# Nanobody variants against a Hyphomicrobiales HNH endonuclease

The target is an HNH endonuclease from Hyphomicrobiales, possibly a single domain of the protein. The site combines a helix in its C-terminal half with a largely looped stretch near the N-terminus. The binder is a 118-residue nanobody, numbered sequentially rather than by an antibody scheme. All structures and binding outcomes here are computed, not measured.

Target sequence: MPKLRRLRDDAYNRQDGHCWYCGRLMSPADGIDSSRCTAEHLLPQCEGGKDKRDNVVAACWLCNSRRHRRKVPLSPEAYYIHVRALIAEGRWHVRCWMPDRILS

Starting nanobody: QVQLQESGGGLVQAGGSLRLSCAASGTISSFNYMGWYRQAPGKERELVAGILRSGFTAYADSVKSRFTISRDNAKNTVYLQMNSLKPEDTAVYYCAAGRPFRTAKLYWGQGTQVTVSS

Here is the predicted structure of the unmutated complex.
């Protein structure tokens, strides 16, 4: 856990605080909002992904959560393009049927 | 500072082909993401195709098998080959580009009109 927090924070700094996928500024990792910083494994741990600098990026909770709730997983590249498409269509950062505080 | 310049749009008969190009110029020479979007009158802007610097591509379902995206990383240029064009493909086509981890900002071209007559 301490190593993963360091990798997340290093990624956050390299990304100037912007989410890897949607590019919005993220709030601190200990926050409760959907924009909060999380550690994202590009190759998931269940597929052999390691806690390494080249596999851990910073993503907002919304992007991380939505990627990993998909019934059919997307690779980071496919997901990136998916997110960019929905942002361009105005459909990514929308409030849905769920409460806007998907608070953790 | 970045400028994106599209070219290759125009009027074409159904079943025909067009090739769009978009060159990025300015002080930024490295883009991870480049893509083509389109907007028809009365509709929302939609992704047509996207490509990453790695060569990974993705397409809207409506254009799969008919359109091909490619890029020349040395020229900072993205291309869209459009075959078997249909009247439904009529739209303004926009080029977009984004940097690796500052994807909140897309740089956009001015758009080029594509009109497919039946």
């Amino acid at each position: 856990m301490p190593k993963l927090r360091r990798l997340r924070d290093d990624a956050y700094n390299r990304q100037d605080g912007h989410c890897w996928y949607c590019g919005r500024l993220m709030s601190p990792a200990d926050g409760i909002d959907s924009s909060r910083c999380t550690a994202e494994h590009l190759l998931p741990q269940c597929e052999g992904g390691k806690d390494k600098r080249d596999n851990v990026v910073a993503a907002c909770w919304l992007c991380n959560s939505r990627r990993h709730r998909r019934k059919v997983p997307l690779s980071p590249e496919a997901y990136y393009i998916h997110v960019r498409a929905l942002i361009a269509e105005g459909r990514w950062h929308v409030r849905c049927w769920m409460p806007d505080r998907i608070l953790s | 500072q970045v400028q994106l310049q599209e070219s290759g749009g125009g009027l074409v008969q159904a079943g025909g082909s067009l090739r769009l190009s978009c060159a990025a110029s300015g002080t930024i020479s490295s883009f991870n993401y480049m893509g083509w979007y389109r907007q028809a009158p009365g509709k929302e802007r939609e992704l047509v195709a996207g490509i990453l610097r790695s060569g990974f591509t993705a397409y809207a379902d409506s254009v799969k098998s008919r359109f091909t995206i490619s890029r020349d990383n040395a020229k900072n240029t993205v291309y869209l080959q459009m075959n078997s064009l249909k009247p439904e493909d009529t739209a303004v086509y926009y080029c977009a580009a984004g940097r690796p981890f500052r994807t909140a900002k897309l740089y956009w071209g001015q758009g080029t009109q594509v009109t497919v007559s039946s």

In the starting model, the binder's Y33 (CDR1) and L52, F56 and A58 (CDR2) gather around I81 on the target helix. Framework residues Y37, L47 and W108 cover the target's A85 and A88, while CDR3 reaches its R14–G23 stretch and R84. Each variant is built on, and compared with, the best design so far. Swaps always refer to the binder.

1. Where R102S and K105S are made in CDR3, predicted affinity climbs. R102 gives up a salt bridge with the target's D16, and S102 instead hydrogen-bonds through its backbone to H18. Position 105 has no steady contact before or after, while the binder's S54 gains a hydrogen bond to the target's E77. The salt bridge seems dispensable, and both swaps are carried forward.

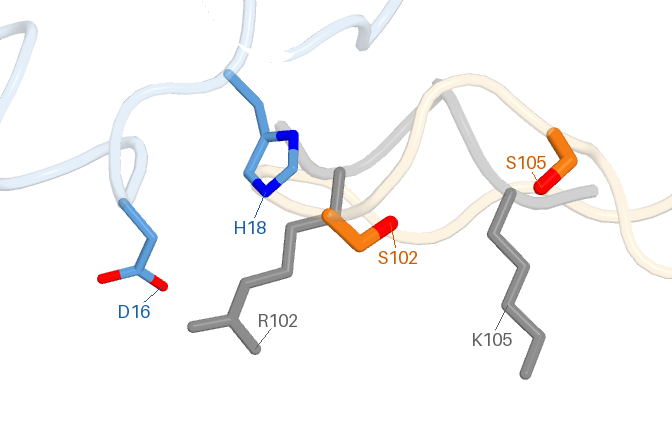
R102S and K105S near the target's D16 and H18, with old side chains in gray, new ones in orange and target residues in blue. These views use one predicted model apiece and draw its polar contacts as dashes; the text follows the consensus of the predictions, so the two can differ.

2. L52K with F56L, both in CDR2, appears highly detrimental to predicted binding. The binder can no longer be placed reliably. L52 had lain against the target's E77, Y80 and I81, and F56 against E77, A78 and I81. A charge and a smaller side chain plausibly spoil this largely nonpolar patch.

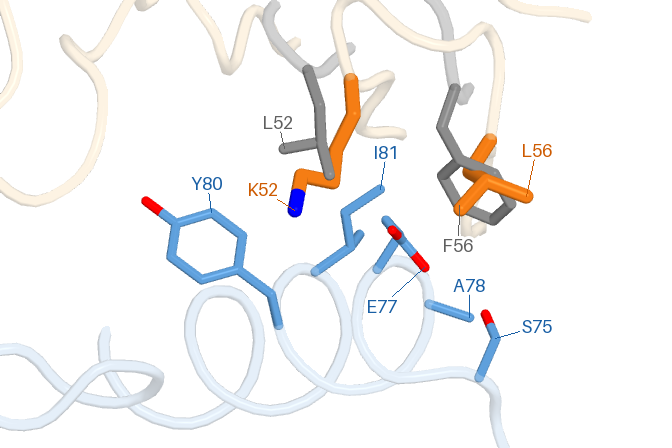
L52K and F56L beside the target's E77, A78, Y80 and I81.

3. Under the F56Y, F101S and S102K variant, interaction with the target is expected to be strongly disfavoured. No dependable pose emerges. Tyrosine adds a hydroxyl to the ring at 56, serine removes the CDR3 ring that met the target's R14, Q15 and W20, and lysine adds charge near H18. Their effects cannot be separated.

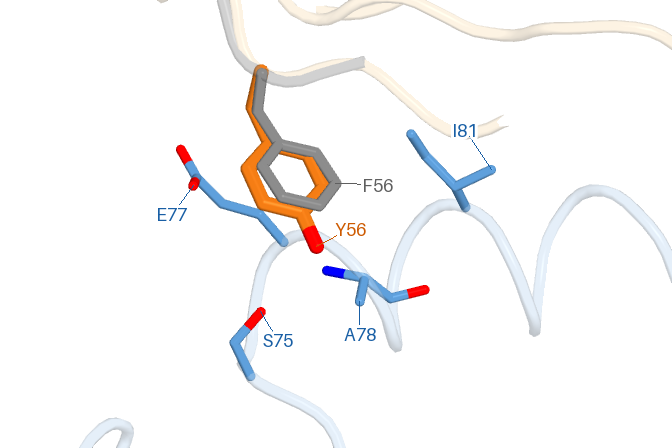
F56Y, overlaid on the earlier pose, with the target's E77, A78 and I81.

4. When F56V, T103D and A104R are introduced, the modelled complex is far weaker. Its geometry is uncertain. A104 had sat against the target's G23, with backbone hydrogen bonds to G23 and R84, and T103 had only grazed H18 and G23. Arginine may be too large for that space, and valine offers less surface than F56.

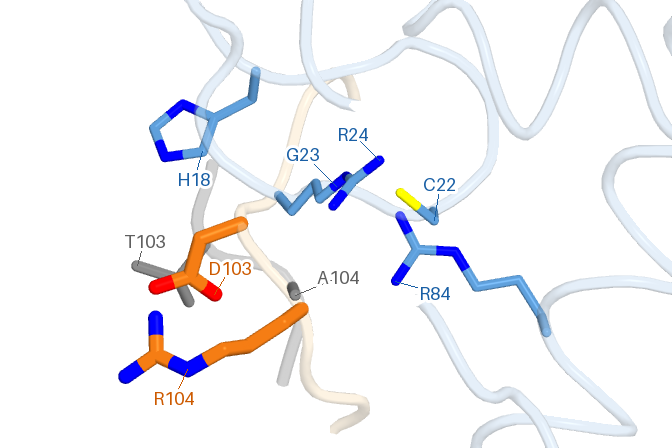
A104R and T103D near the target's H18, G23 and R84.

5. Where F56N and A104E are made, predicted affinity falls sharply. The model finds no convincing arrangement. Both swaps put polar groups where nonpolar side chains had met the target, at A78 and I81 for position 56 and at G23 for 104. The cost of stripping water from those groups could contribute.

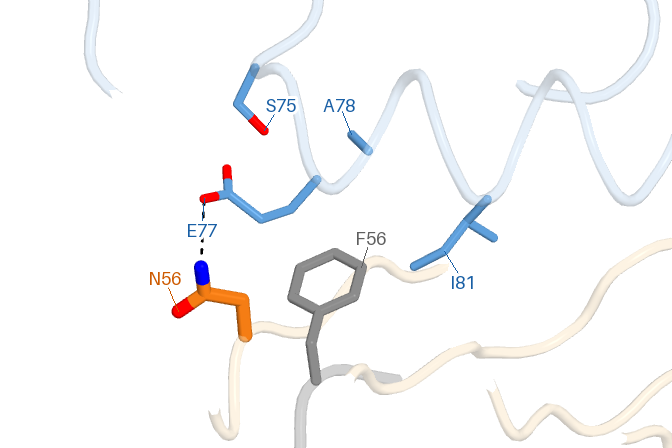
F56N beside the target's E77, A78 and I81.

6. N32I with F56I appears very harmful to predicted binding. The pose becomes unreliable. N32, in CDR1, had only brushed the target's Y80, so the loss of F56 is the likelier cause. Isoleucine is still hydrophobic, which suggests that the size or flat shape of the ring matters too.

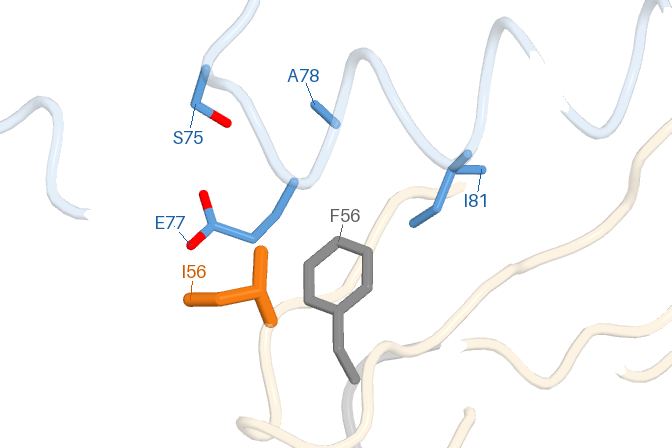
F56I with the target's E77, A78 and I81.

7. Under the N32T and A58V variant, the predicted interaction is heavily disfavoured. The binder finds no settled position, even with F56 intact. A58 had rested directly on the target's I81, where a branched valine may not fit, although an effect of N32T cannot be excluded.

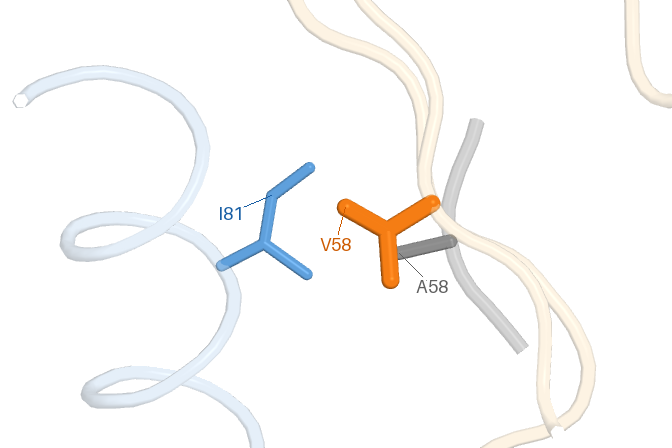
A58V next to the target's I81.

8. When N32Y and F101V are introduced, the complex is predicted to be tighter. Y32 lies against the target's W20 and Y80, where asparagine had scarcely reached Y80. V101 gives up the phenylalanine's contacts with R14, Q15 and W20 but forms a backbone-to-backbone hydrogen bond with Q15. The new ring may take over coverage of W20. Both swaps are kept.

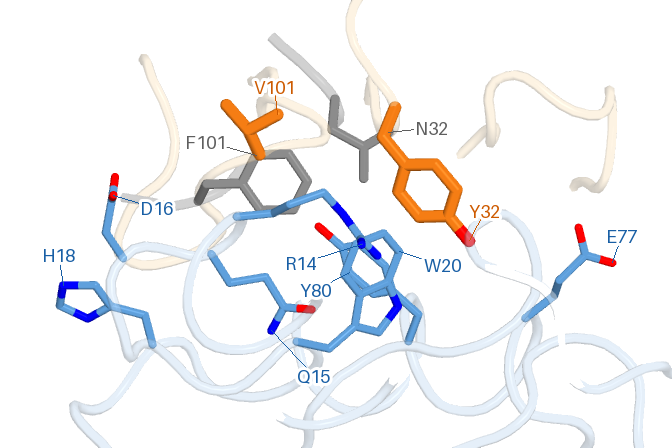
F101V and N32Y with the target's R14, Q15, W20 and Y80.

9. Where F56S, P100T and A104T are made, computed affinity drops steeply. No trustworthy pose remains. Serine removes the ring from the target helix, while the threonines replace a proline that skimmed the target's W20 and an alanine that now sat against H18. Losing F56 fits the earlier pattern, but the CDR3 swaps may contribute.

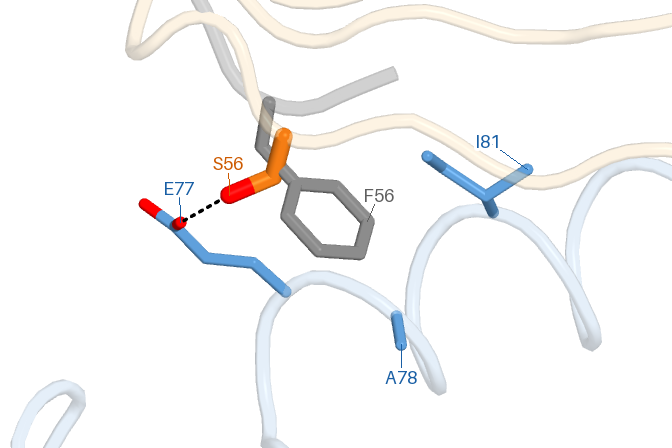
F56S near the target's E77, A78 and I81.

10. The combination of Y32L, L52D and P100R appears detrimental to predicted binding. The binder adopts a different pose. L32 meets the target's D16 and L25 instead of W20 and Y80. D52 leaves the helix for L25 and C96, hydrogen-bonding to the L25 backbone, and R100 finds no lasting partner. Aspartate probably suits the original site poorly, with I81 nonpolar and E77 acidic.

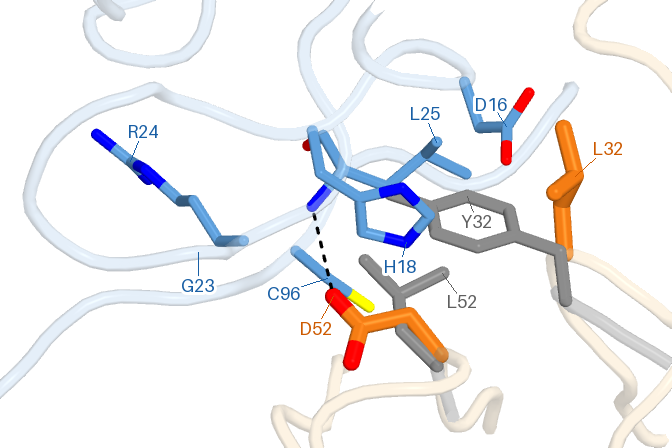
L52D and Y32L, with the old binder overlaid on the new pose, near the target's D16, L25 and C96.

11. Under the Y32L and T103V variant, interaction with the target is predicted to be disfavoured. L32 still reaches the target's W20 and Y80. V103 loses the threonine's hydrogen bond to the C19 backbone and its own backbone bond to R84, and only grazes G23 and R84. The binder's Y33 also loses R84, while S102 gains Q15. The missing hydrogen bonds are a possible cause.

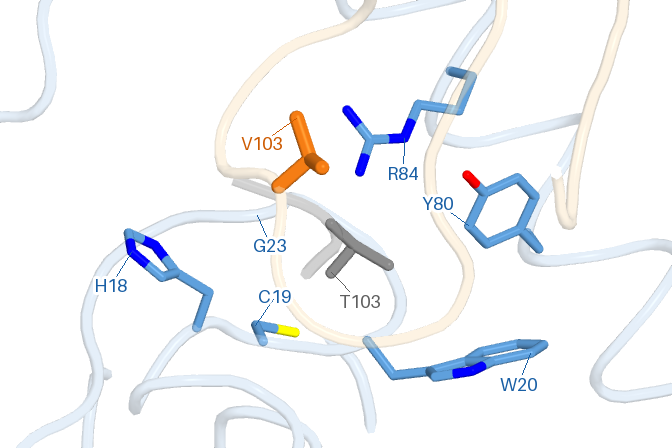
T103V among the target's C19, G23 and R84.

12. When V101F and T103D are introduced, the modelled complex is about as tight as before. F101 trades the backbone bond with the target's Q15 for contact with W20, and D103 has no steady partner. The ring may offset the lost hydrogen bonds, but the contacts do not settle this. Neither swap is kept.

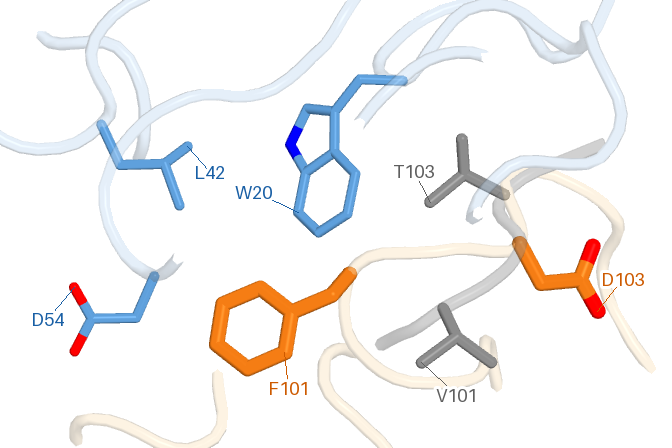
V101F and T103D, with the old binder overlaid on the new pose, and the target's W20, L42 and D54.

13. Where G98V, P100T and L106Y are made in CDR3, predicted affinity climbs substantially. The pose shifts. V98 lies against the target's R84, where glycine had no steady contact. Y106 keeps the leucine's contact with R84, adds I87 and hydrogen-bonds to the R84 backbone. T100 lightly touches Y80 instead of W20.

The binder's V101 gains contact with the target's W20 and a backbone hydrogen bond to Y80, while Y32 loses W20 and framework E44 approaches the like-charged E89 of the target. Fuller enclosure of R84, whose long side chain offers nonpolar surface, is a likely source of the gain. All three swaps are carried forward.

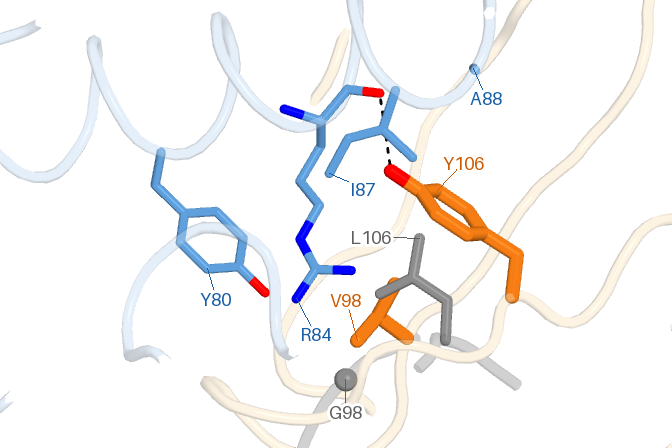
L106Y and G98V around the target's R84 and I87.

14. The set Y32A, Y33P and Y106F appears severely detrimental to predicted binding. The model cannot position the binder with confidence. CDR1 loses the Y32 ring from the target's Y80 and the Y33 ring from Y80, I81 and R84, and proline may distort the loop. F106 lacks the hydroxyl needed to bond to the R84 backbone.

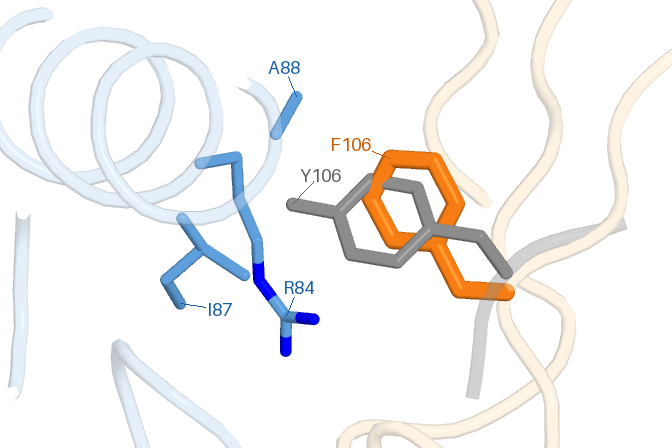
Y106F, overlaid on the earlier pose, with the target's R84, I87 and A88.

15. Under the V101Y and T103S variant, the expected interaction is disfavoured. Backbone hydrogen bonds persist from 101 to the target's Y80 and R84, and from 103 to R84. Y101 keeps W20 but trades side-chain contact with Y80 for Q15. The binder's V98 loses R84 and S102 loses Q15, suggesting a less snug CDR3 that relief of the E44–E89 approach does not offset.

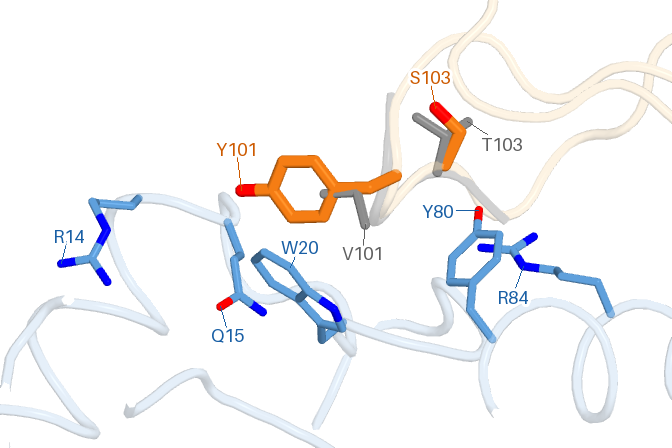
V101Y and T103S near the target's Q15, W20, Y80 and R84.

16. When F56S and V101F are introduced, the predicted complex is much weaker. S56 touches and hydrogen-bonds to the target's E77 but no longer covers A78 or I81. F101 retains the valine's contacts and adds Q15, and the framework gains contacts with the target's A85 and E89. The uncovered nonpolar patch is therefore the likelier cause.

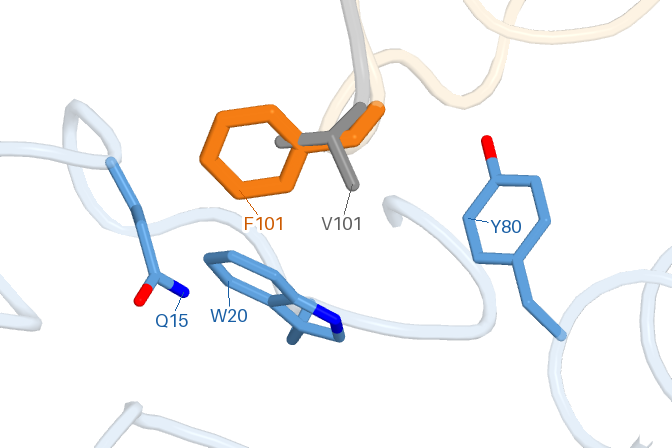
V101F with the target's Q15, W20 and Y80.

17. Where Y32V, L52Y and V98E are made, modelled affinity falls a long way. No credible pose results. Valine removes a ring from the target's Y80, and tyrosine may crowd the space L52 filled between E77, Y80 and I81. Glutamate could in principle pair with R84, but nothing here supports that.

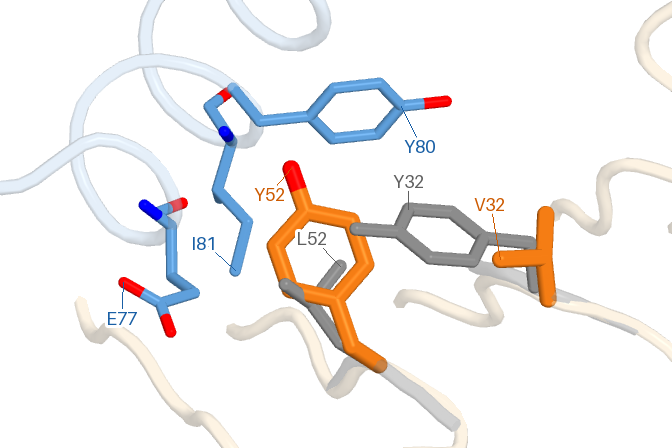
L52Y and Y32V, overlaid on the earlier pose, beside the target's E77, Y80 and I81.

18. Y32H with T100D and S102K appears strongly detrimental to predicted binding. H32 keeps the target's Y80, while D100 has no stable contact. K102 keeps Q15 and H18, adding a salt bridge to D16 and a backbone hydrogen bond to H18, and the binder's L47 gains a backbone bond to E89. However, V101 loses its bond to Y80 and A104 leaves G23. These changes only partly explain so large a drop.

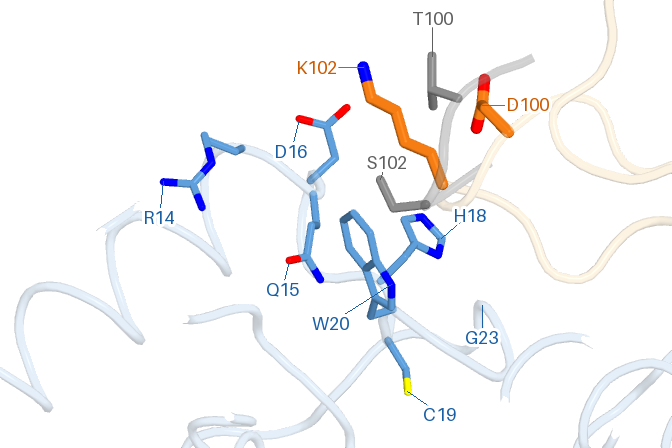
S102K and T100D near the target's Q15, D16, H18 and W20.

19. Under the G50F and V101I variant, interaction is predicted to be greatly disfavoured. The binder's placement is again uncertain. G50, in CDR2, had just reached the target's I81, and a phenyl ring there probably collides with the helix. The smaller change at 101, against the target's W20 and Y80, cannot be judged separately.

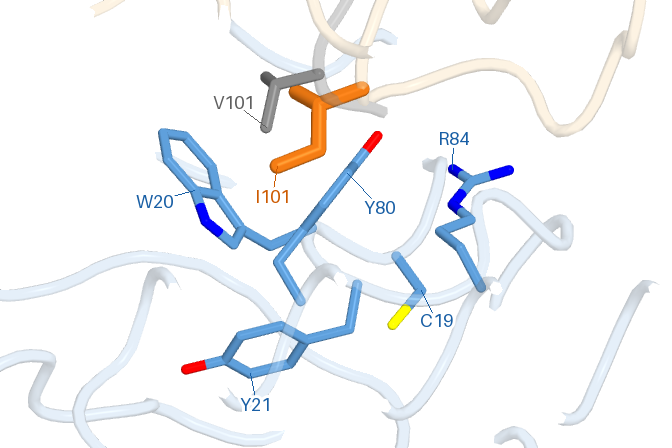
V101I, overlaid on the earlier pose, with the target's W20, Y80 and R84.

The best design overall is variant 13, which carries N32Y, G98V, P100T, F101V, R102S, K105S and L106Y. It is predicted to bind far better than the starting nanobody, with a confidently modelled interface.

Final nanobody: QVQLQESGGGLVQAGGSLRLSCAASGTISSFYYMGWYRQAPGKERELVAGILRSGFTAYADSVKSRFTISRDNAKNTVYLQMNSLKPEDTAVYYCAAVRTVSTASYYWGQGTQVTVSS

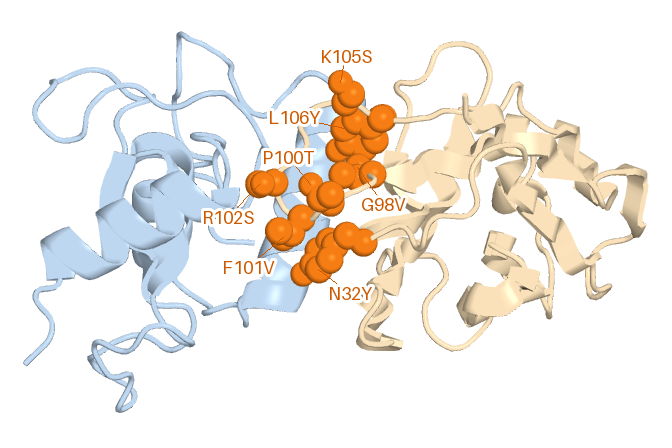
The final complex, with the target in pale blue, the binder in pale orange and side chains that differ from the start as orange spheres.

The predictions favour close, largely nonpolar coverage of the target helix, although no swap was tested alone. Around the target's E77, A78, Y80 and I81, they favour phenylalanine at binder position 56, leucine at 52, tyrosines at 32 and 33, and small residues at 50 and 58. Every variant that replaces F56 fares far worse. Framework Y37, L47 and W108 cover the target's A85 and A88, and E44 pairs with its R91 despite lying near E89.

In CDR3, the favoured arrangement surrounds the target's R84 with a compact hydrophobic residue at 98, a hydrogen-bonding tyrosine at 106, and backbone bonds from 101, 103 and 104. Valine at 101 fits against the target's W20 and Y80, and small residues at 102 and 104 meet its Q15, H18 and G23. The predictions argue against added bulk at 50, 52, 58 or 104, against charge in the CDR2 patch, and against pursuing a salt bridge to the target's D16 at the expense of this close fit.